Heavy- and light-chain swaps in an antibody Fv against a DUF952 domain protein from Evansella

The starting design is an antibody Fv, a heavy and a light variable domain, posed against a DUF952 domain-containing protein from Evansella. The two chains share the work: the heavy chain covers one stretch of the target's surface and the light chain a neighboring one. Every structure here is modelled, and every effect on binding comes from a computed interface score rather than from an experiment. Residues are numbered sequentially along each chain.

Target, DUF952 domain-containing protein: MIYHILTAEEWEAALKEEQYWPESVDEEGYIHCFTDQQLKTADGSAYPPGKELVLLKIDSAKLDNLVIFEDLNESGTMYPHVYGYLNLDAVVSVTQIANNDTADLTKYIREA

Starting design, heavy and light chains: VH: EVQLQQSGAELVKAGASVKLSCPASGLTITNHIMHWVKQRPEQGLEWIGRIVPDNGRTKFDPKFQGKATITADTSSNTAYLQLSSLTSEDTAVYYCARDHPRPLDYWGQGTTLTVSS VL: DIQMTQSSSSFSVSLGDRVTITCKATEDIKKRLAWYQQKPGSAPRLLISGASTLATGVPSRFSGSGSGKDYTLSITSLQTEDVATYYCQQYRRSTPTFGGGTKLEIK

The predicted pose of the binder on its target:
């Protein structure tokens, strides 16, 4: 399982389009994702304050596109990157992040 | 150096099946998406389908559902296209091509398939 | 499926010409478009992806533009090696489709 954080507005747009194709796919080539351990250290400052956030739980075995674990920012850890659009049938669960609190996202992992 | 060295020309009878190979070198196919493209004599390009070798998932153009099967063998670093119930409309050149980092950024030389009655 | 139309199947051209090849989609493809060059007897070669981004090793006389449903490939100062067939391809949806091709022929 891998995880992705996006705004509720982005998720609503993806549902309407029946796929998720953020600008990062066109600009960088991939969607930045997390392992469950990496959610513990997710940087909340990377997300706009005041915007509603959603956590996607993704079954990588159901993805139409490549997942490559790599450290493109030289951060010292390997992140899962989805190289292309995210097909929505690979999304196992969608969870709204309460109060935009990204300090401990691991509480959402145990729902499975 | 990246190479997609497709199998040689095939002459097969109508009604038979054929399996075309696309062995890769200079790349690891599990780091890419592998596509197959058909081109009939003096015609345009038709997308057949693709495989993600890392997870085995495939997608096909609806016209090739039931006609084409795409597989990959990661241990031999080879993608395959199988065509069943061959007819004269299957006479074409078949290309394999790599996707990632760019769409179809490297192509094999093509395999010519001739279907005889 | 999204259909791609290249309205001209061929152009007669002269060396040094500026050539513009068009490609039209049946719906907005949000610049998810590639251009390929194919010379007789050879496999296609990627020229442009993302509607406007040149692939590695492609001469700067090639350029791409467009948005929505309408896209163009331009060649400035046509050279002998540019005589080929050119295909557009959309990759907006999970089933990519090619245009019918535009062949350049010397007058």
């Amino acid at each position: 399982m891998i995880y992705h954080i996006l705004t509720a507005e982005e998720w609503e747009a993806a549902l309407k389009e029946e796929q998720y194709w953020p600008e990062s796919v066109d600009e960088e080539g991939y969607i930045h994702c997390f392992t469950d351990q990496q959610l513990k250290t997710a940087d909340g400052s990377a997300y706009p304050p005041g915007k509603e956030l959603v956590l996607l739980k993704i079954d990588s075995a159901k993805l139409d596109n490549l997942v490559i674990f790599e450290d493109l920012n030289e951060s010292g850890t390997m992140y899962p990157h989805v190289y292309g659009y995210l097909n929505l049938d690979a999304v196992v669960s969608v969870t709204q992040i309460a109060n935009n609190d990204t300090a401990d996202l691991t509480k959402y992992i145990r729902e499975a | 150096e990246v190479q997609l060295q497709q199998s040689g020309a095939e002459l097969v009878k109508a009604g038979a099946s054929v399996k075309l190979s696309c062995p890769a070198s200079g790349l690891t196919i599990t780091n890419h998406i592998m596509h197959w493209v058909k081109q009939r004599p003096e015609q345009g390009l038709e997308w057949i389908g693709r495989i993600v070798p890392d997870n085995g998932r495939t997608k096909f153009d609806p016209k090739f559902q039931g006609k084409a099967t795409i597989t990959a063998d990661t241990s031999s670093n080879t993608a395959y296209l199988q065509l069943s119930s061959l007819t004269s409309e299957d006479t074409a050149v078949y290309y394999c091509a790599r996707d990632h980092p760019r769409p179809l950024d490297y192509w094999g030389q093509g395999t010519t398939l001739t279907v005889s009655s | 499926d999204i259909q791609m139309t290249q309205s001209s199947s061929s152009f007669s051209v002269s060396l040094g010409d500026r050539v513009t090849i068009t490609c039209k989609a049946t719906e907005d493809i949000k610049k998810r478009l590639a251009w390929y060059q194919q010379k007789p007897g050879s496999a296609p070669r990627l020229l442009i992806s993302g509607a406007s981004t040149l692939a590695t090793g492609v001469p700067s006389r090639f350029s791409g533009s467009g948005s929505g449903k309408d896209y163009t490939l331009s060649i400035t100062s046509l050279q002998t090696e540019d005589v080929a067939t050119y295909y557009c391809q959309q990759y907006r949806r999970s089933t990519p489709t090619f245009g019918g091709g535009t062949k350049l022929e010397i007058k």

The heavy chain sits over target residues S60 to I68, a run that leaves a helix, crosses a loop and enters a strand. This surface is mixed. L66, V67 and I68 are greasy, while D64, with D89 nearby, is acidic. Heavy I33 and H100 lie against L66, and heavy R50, R57 and K59 bring positive charge to the acidic part. The side chain of heavy N55 hydrogen-bonds to the backbone of target L63. The light chain covers target E17, Q19, W21 and D26, where its K30, R32, R92 and R93 meet acidic side chains, and its R32 and Y91 also rest against W21. This starting design is the first current lead.

The first step is the light-chain swap R32W, in CDR-L1. R32 lies against target W21 and forms a salt bridge with D26. The modelled interaction stays about the same, so the current lead is kept. W32 still covers W21, reaches V25 and hydrogen-bonds to D26. Aromatic contact probably makes up for the lost charge pairing.

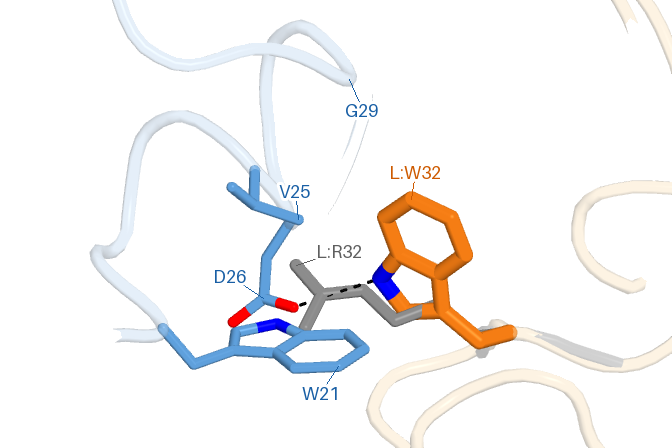
Close-up of light R32W, with the old side chain in gray, the new one in orange and target residues, including W21, V25 and D26, in blue. Dashes in these pictures mark polar contacts in a single prediction; only those that persist from model to model count as bonds in the text.

The next step turns to the heavy chain's CDR-H3 with the swap H100V. H100 nestles among target L66, I68 and Y83. The computed effect is neither favorable nor unfavorable, and the current lead stands. V100 keeps its contact with L66 and Y83 but gives up I68. A small greasy side chain seems to suit this largely nonpolar spot about as well as histidine does.

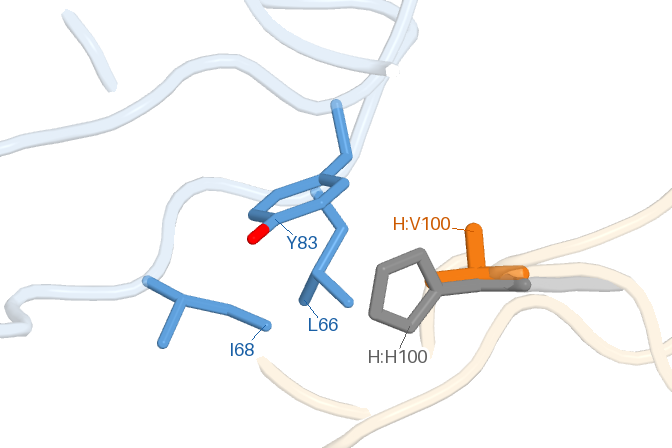
Close-up of heavy H100V, with target residues L66, I68 and Y83.

The following step is the heavy-chain swap H32Y, in CDR-H1. H32 only grazes target L66. The modelled interaction is essentially unchanged, and the current lead remains. Y32 grazes L66 just as lightly, so the larger aromatic ring finds no new partner, which is likely why little happens.

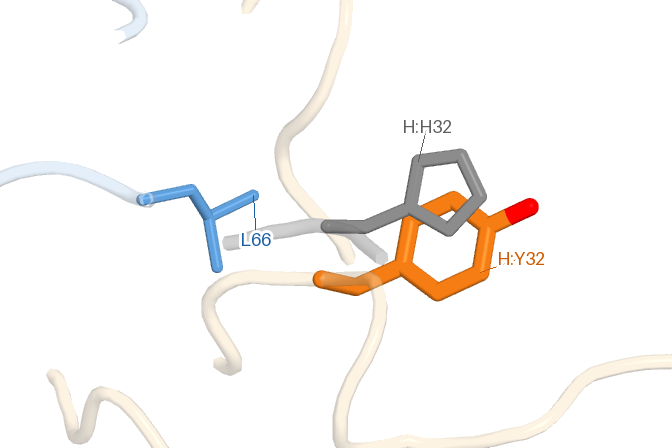
Close-up of heavy H32Y, with target residue L66.

Next comes the light-chain swap S94Y, in CDR-L3. S94 sits at the margin of the interface, in faint contact with target Y85. Once again the prediction hardly moves, and the current lead is retained. Y94 has no lasting contact with the target. Elsewhere, light K30 and R92 lose polar contacts with E17 and Q19, while heavy R50 gains a salt bridge with D64; these changes may offset one another.

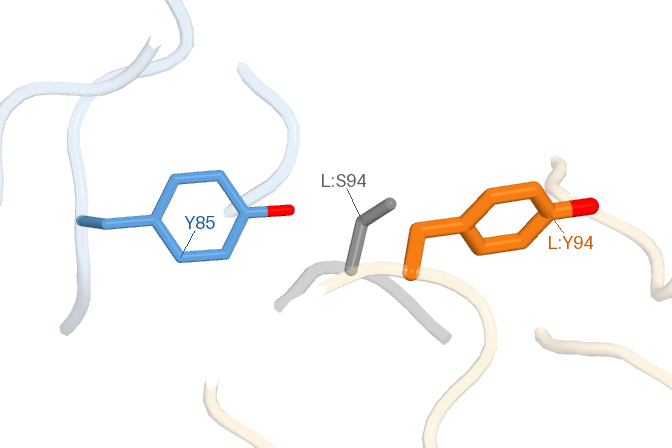
Close-up of light S94Y, with target residue Y85.

The heavy-chain swap R57Y, in CDR-H2, removes one of the busiest side chains. R57 hydrogen-bonds to the backbone of target K62, lies along K62, and forms salt bridges with D64 and D89. Even so, the modelled interaction comes out about level, and the current lead does not change. Y57 rests against K62 and L63. Heavy N55 loses its bond to the L63 backbone, while heavy R50 now pairs with D64. Retained contact with K62, together with R50's new pairing, may compensate for the missing charge.

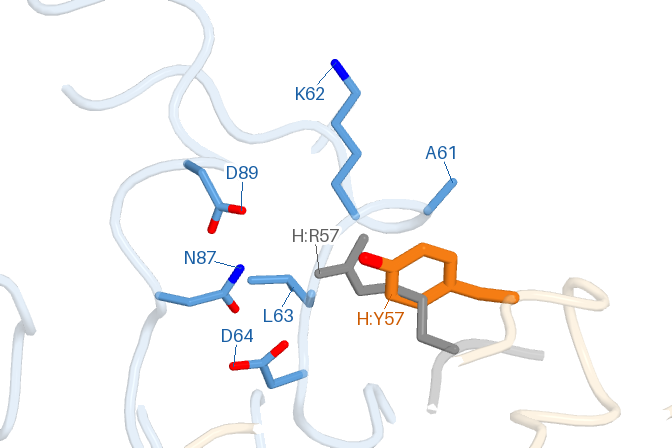
Close-up of heavy R57Y, with target residues including K62, L63, D64 and D89.

The same heavy-chain position is then given a purely greasy side chain, R57L, in place of the arginine that binds K62, D64 and D89. This swap too is computed to make no real difference, and the current lead is unchanged. L57 keeps only its contact with K62, and nothing else in the interface shifts to replace the lost polar bonds. It appears that the modelled complex does not depend heavily on those bonds, and that contact with K62 goes a long way here.

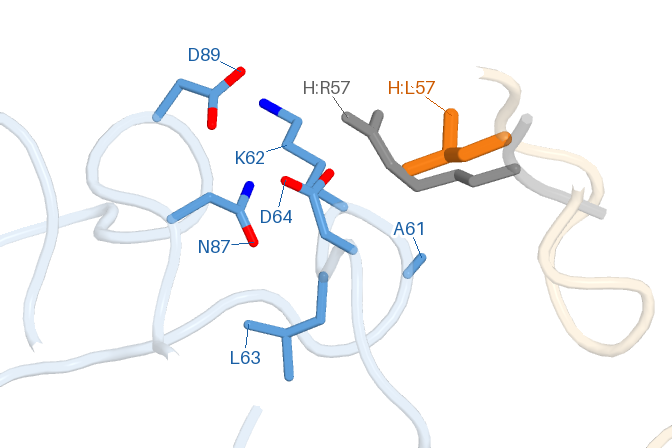
Close-up of heavy R57L, with target residues including K62, L63, D64 and D89.

The next step is the heavy-chain swap N31P, in CDR-H1. N31 has just a light touch on target L66 and I68. The modelled interaction gets much weaker, and the current lead is kept. The prediction no longer settles on a dependable placement for the binder, so no contacts can be read from it. Proline stiffens the backbone and has no amide hydrogen to offer, so a disturbed CDR-H1 loop is a plausible cause.

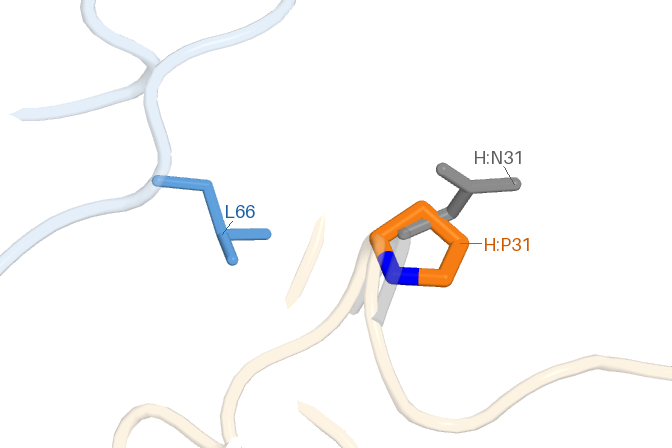
Close-up of heavy N31P, with target residue L66.

Heavy position 31 is tried again with the swap N31A, which replaces the same lightly placed asparagine. This time the computed interaction holds steady, and the current lead stays in place. A31 still brushes L66. Since alanine also removes the asparagine side chain, that side chain is probably dispensable, and the trouble with P31 more likely comes from proline itself.

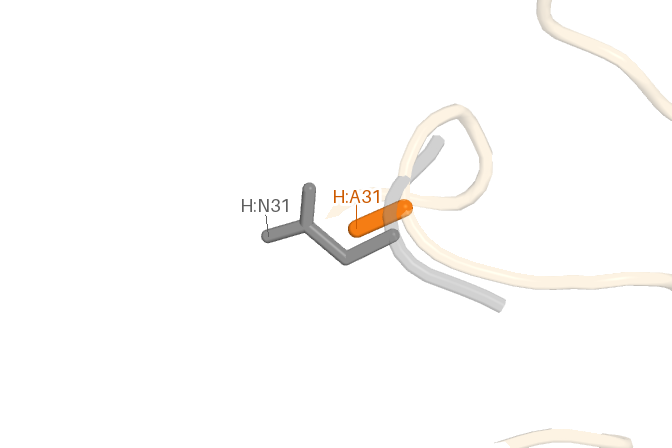
Close-up of heavy N31A, with no target residue close enough to be drawn.

The work moves to CDR-H2 with the heavy-chain swap D54A. D54 makes slight contact with target V67. The modelled interaction is neither stronger nor weaker to any meaningful degree, and the current lead is retained. A54 does not hold on to V67, and heavy R50 loses its contact with D64. Removing an acidic side chain that was doing little at a greasy residue seems to cost little and, by itself, to gain little.

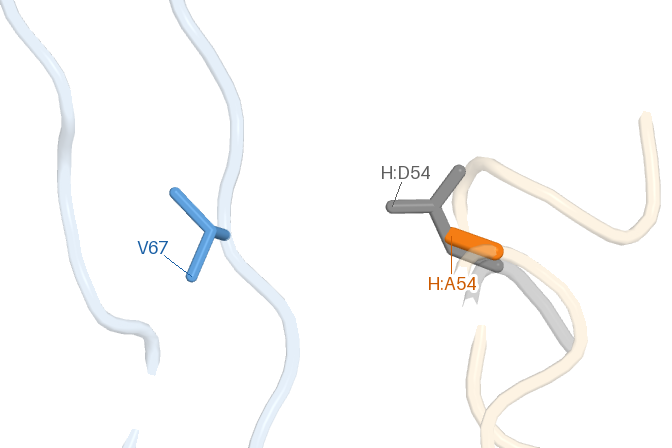
Close-up of heavy D54A, with target residue V67.

A further step returns to light position 32 with the swap R32Q, again replacing the arginine that covers target W21 and pairs with D26. The prediction is a near tie, leaving the current lead as it is. Q32 lies against W21 and hydrogen-bonds to D26, so an uncharged polar side chain keeps both neighbors. That likely explains the small effect.

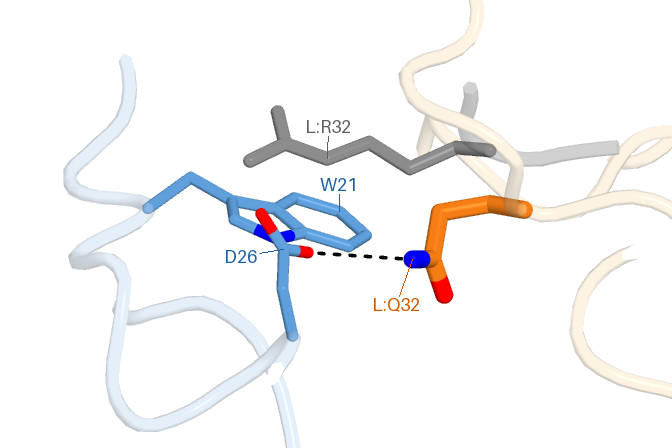
Close-up of light R32Q, with target residues W21 and D26.

Heavy position 54 comes up once more with the swap D54Q, where the aspartate only skims target V67. Here the modelled interaction gets stronger, by a clear margin, and the design carrying Q54 becomes the current lead. The Q54 side chain hydrogen-bonds to the backbone of V67 and lies against L66. Heavy R50 gains a salt bridge with D64 as heavy K59 loses its own. Because alanine at this position brings no gain, the benefit probably comes from glutamine's new contacts rather than from the loss of negative charge alone.

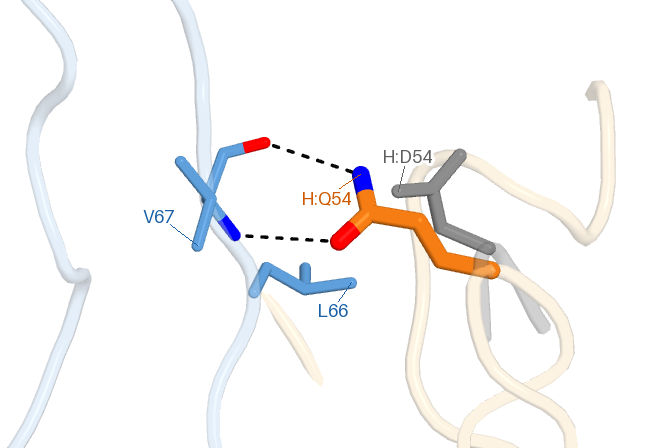
Close-up of heavy D54Q, with target residues L66 and V67.

With Q54 in place, the next step is the light-chain swap K30N, in CDR-L1. In this lead K30 is only loosely in touch with target E17. The computed interaction stays where it was, and the current lead is not replaced. N30 has no lasting contact with the target, while heavy H100 picks up I68. As K30 was contributing little, its loss is probably easy to absorb.

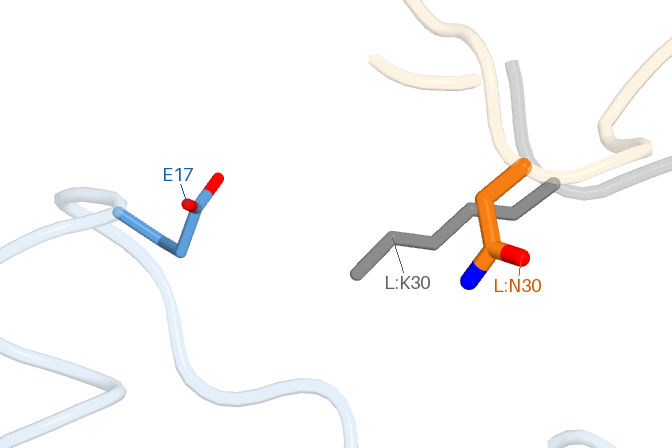
Close-up of light K30N, with target residue E17.

Light position 32 is visited again with the swap R32T, the arginine still covering W21 and pairing with D26. The modelled interaction is about equal to that of the current lead, which is kept. T32 touches W21 but no longer reaches D26. Polar contacts shift elsewhere: light R92 lets go of E17 and Q19, and heavy R50 exchanges D64 for a hydrogen bond to target Y85. Contact with W21 is what every residue tried at this position shares, and it may be enough.

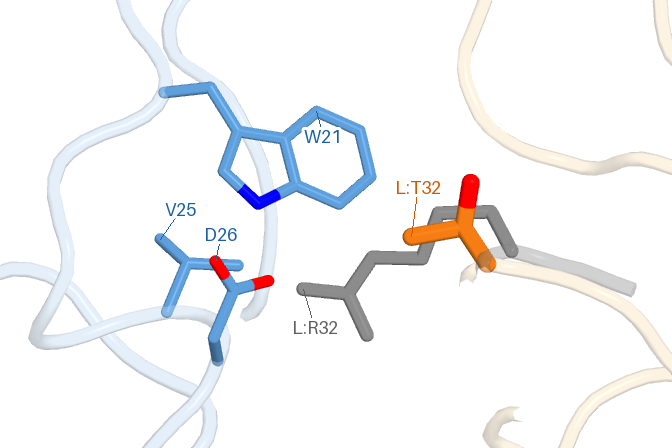
Close-up of light R32T, with target residues W21, V25 and D26.

The next step is the light-chain swap R92A, in CDR-L3. R92 forms a salt bridge with target E17 and a hydrogen bond to Q19. The swap is computed to be favorable, again by a clear margin, and the current lead now carries both heavy Q54 and light A92. A92 gives up the bond to E17, but its own backbone hydrogen-bonds to Q19. One possible reason is that a long charged side chain costs more to strip of water than its contacts return, though the contacts alone do not prove this.

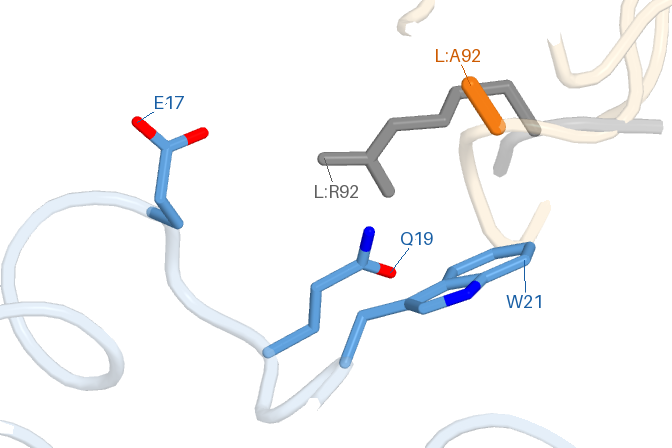
Close-up of light R92A, with target residues E17, Q19 and W21.

The new alanine is then exchanged for a slightly larger greasy residue, the light-chain swap A92V. A92 meets the target through its backbone bond to Q19. The modelled interaction gets weaker, and the current lead keeps its alanine. V92 makes the same backbone bond, and the only other change is on the heavy chain, where R50 trades its salt bridge with D64 for a hydrogen bond to the D64 backbone. These contacts do not clearly explain the drop.

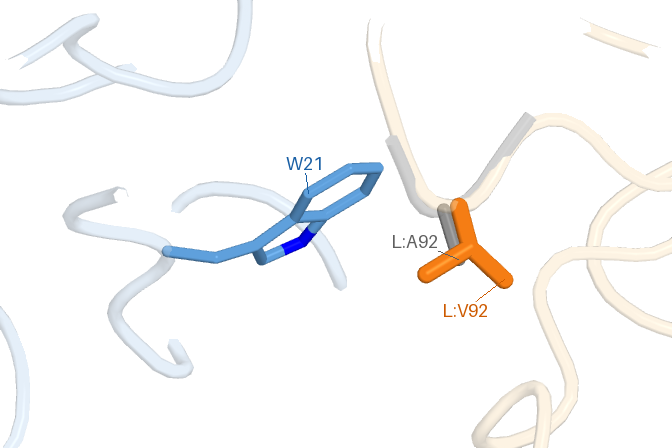
Close-up of light A92V, with target residue W21.

Heavy position 57 is tested again in the current lead with the swap R57P. As before, R57 holds K62 and pairs with D64 and D89. The swap is computed to be unfavorable, and the current lead stands. P57 barely meets A61 and L63, and heavy N55 loses its bond to the L63 backbone. That bond is also lost with Y57, which scores level with its own lead, so the missing contact with K62, which both Y57 and L57 retain, is the likelier reason.

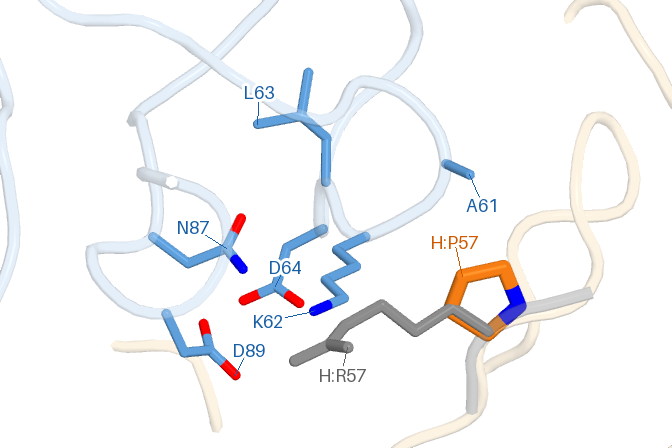
Close-up of heavy R57P, with target residues including A61, K62, L63, D64 and D89.

The last step is the heavy-chain swap I33D, in CDR-H1. I33 rests squarely against target L66. The modelled interaction weakens greatly, and the current lead is unchanged. D33 comes only marginally near D64, N65 and L66. A negative charge is a poor match for greasy L66 and is likely to be repelled by acidic D64.

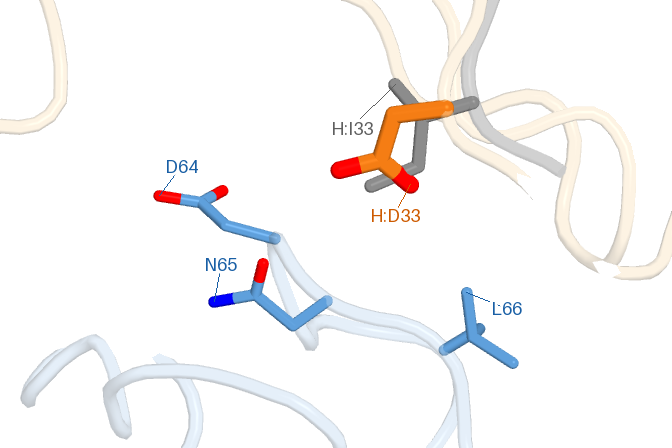
Close-up of heavy I33D, with target residues D64, N65 and L66.

The overall best design is therefore the starting antibody with two swaps, heavy D54Q and light R92A. Its modelled interaction is much stronger than that of the starting design.

Final design, heavy and light chains: VH: EVQLQQSGAELVKAGASVKLSCPASGLTITNHIMHWVKQRPEQGLEWIGRIVPQNGRTKFDPKFQGKATITADTSSNTAYLQLSSLTSEDTAVYYCARDHPRPLDYWGQGTTLTVSS VL: DIQMTQSSSSFSVSLGDRVTITCKATEDIKKRLAWYQQKPGSAPRLLISGASTLATGVPSRFSGSGSGKDYTLSITSLQTEDVATYYCQQYARSTPTFGGGTKLEIK

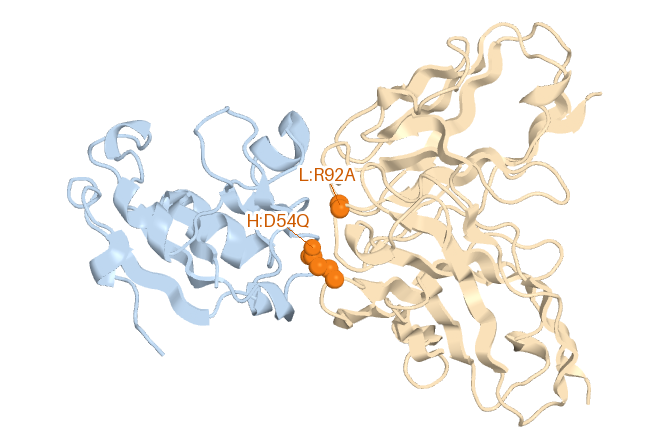
The whole final complex, with the target in pale blue, the binder in pale orange and the side chains that differ from the start as orange spheres.

Taken together, the predictions favor a binder that matches this target's mixed surface patch by patch. Around target L66, they favor a greasy side chain at heavy 33 and advise against an acidic one, while heavy 100 accepts either histidine or valine. Heavy 54 is best served by a side chain long enough to reach L66 and polar enough to bond to the V67 backbone; glutamine does both, whereas alanine merely matches aspartate. At heavy 57, arginine, tyrosine and leucine all keep contact with K62 and score alike, so the salt bridges to D64 and D89 look helpful at most, and proline is best avoided. Proline is also a poor choice at heavy 31, although alanine is tolerated there.

On the light chain, position 32 needs to cover W21, and arginine, tryptophan, glutamine and threonine all manage it. Position 92 favors a small residue: alanine is preferred to both arginine and valine, for reasons the contacts leave partly open. Light 30 and 94 and heavy 32 appear to matter little in the swaps tried. The wider lesson is that positive charge facing an acidic target is not automatically worth keeping, and that a well-placed side chain bonding to the target's backbone can be worth more.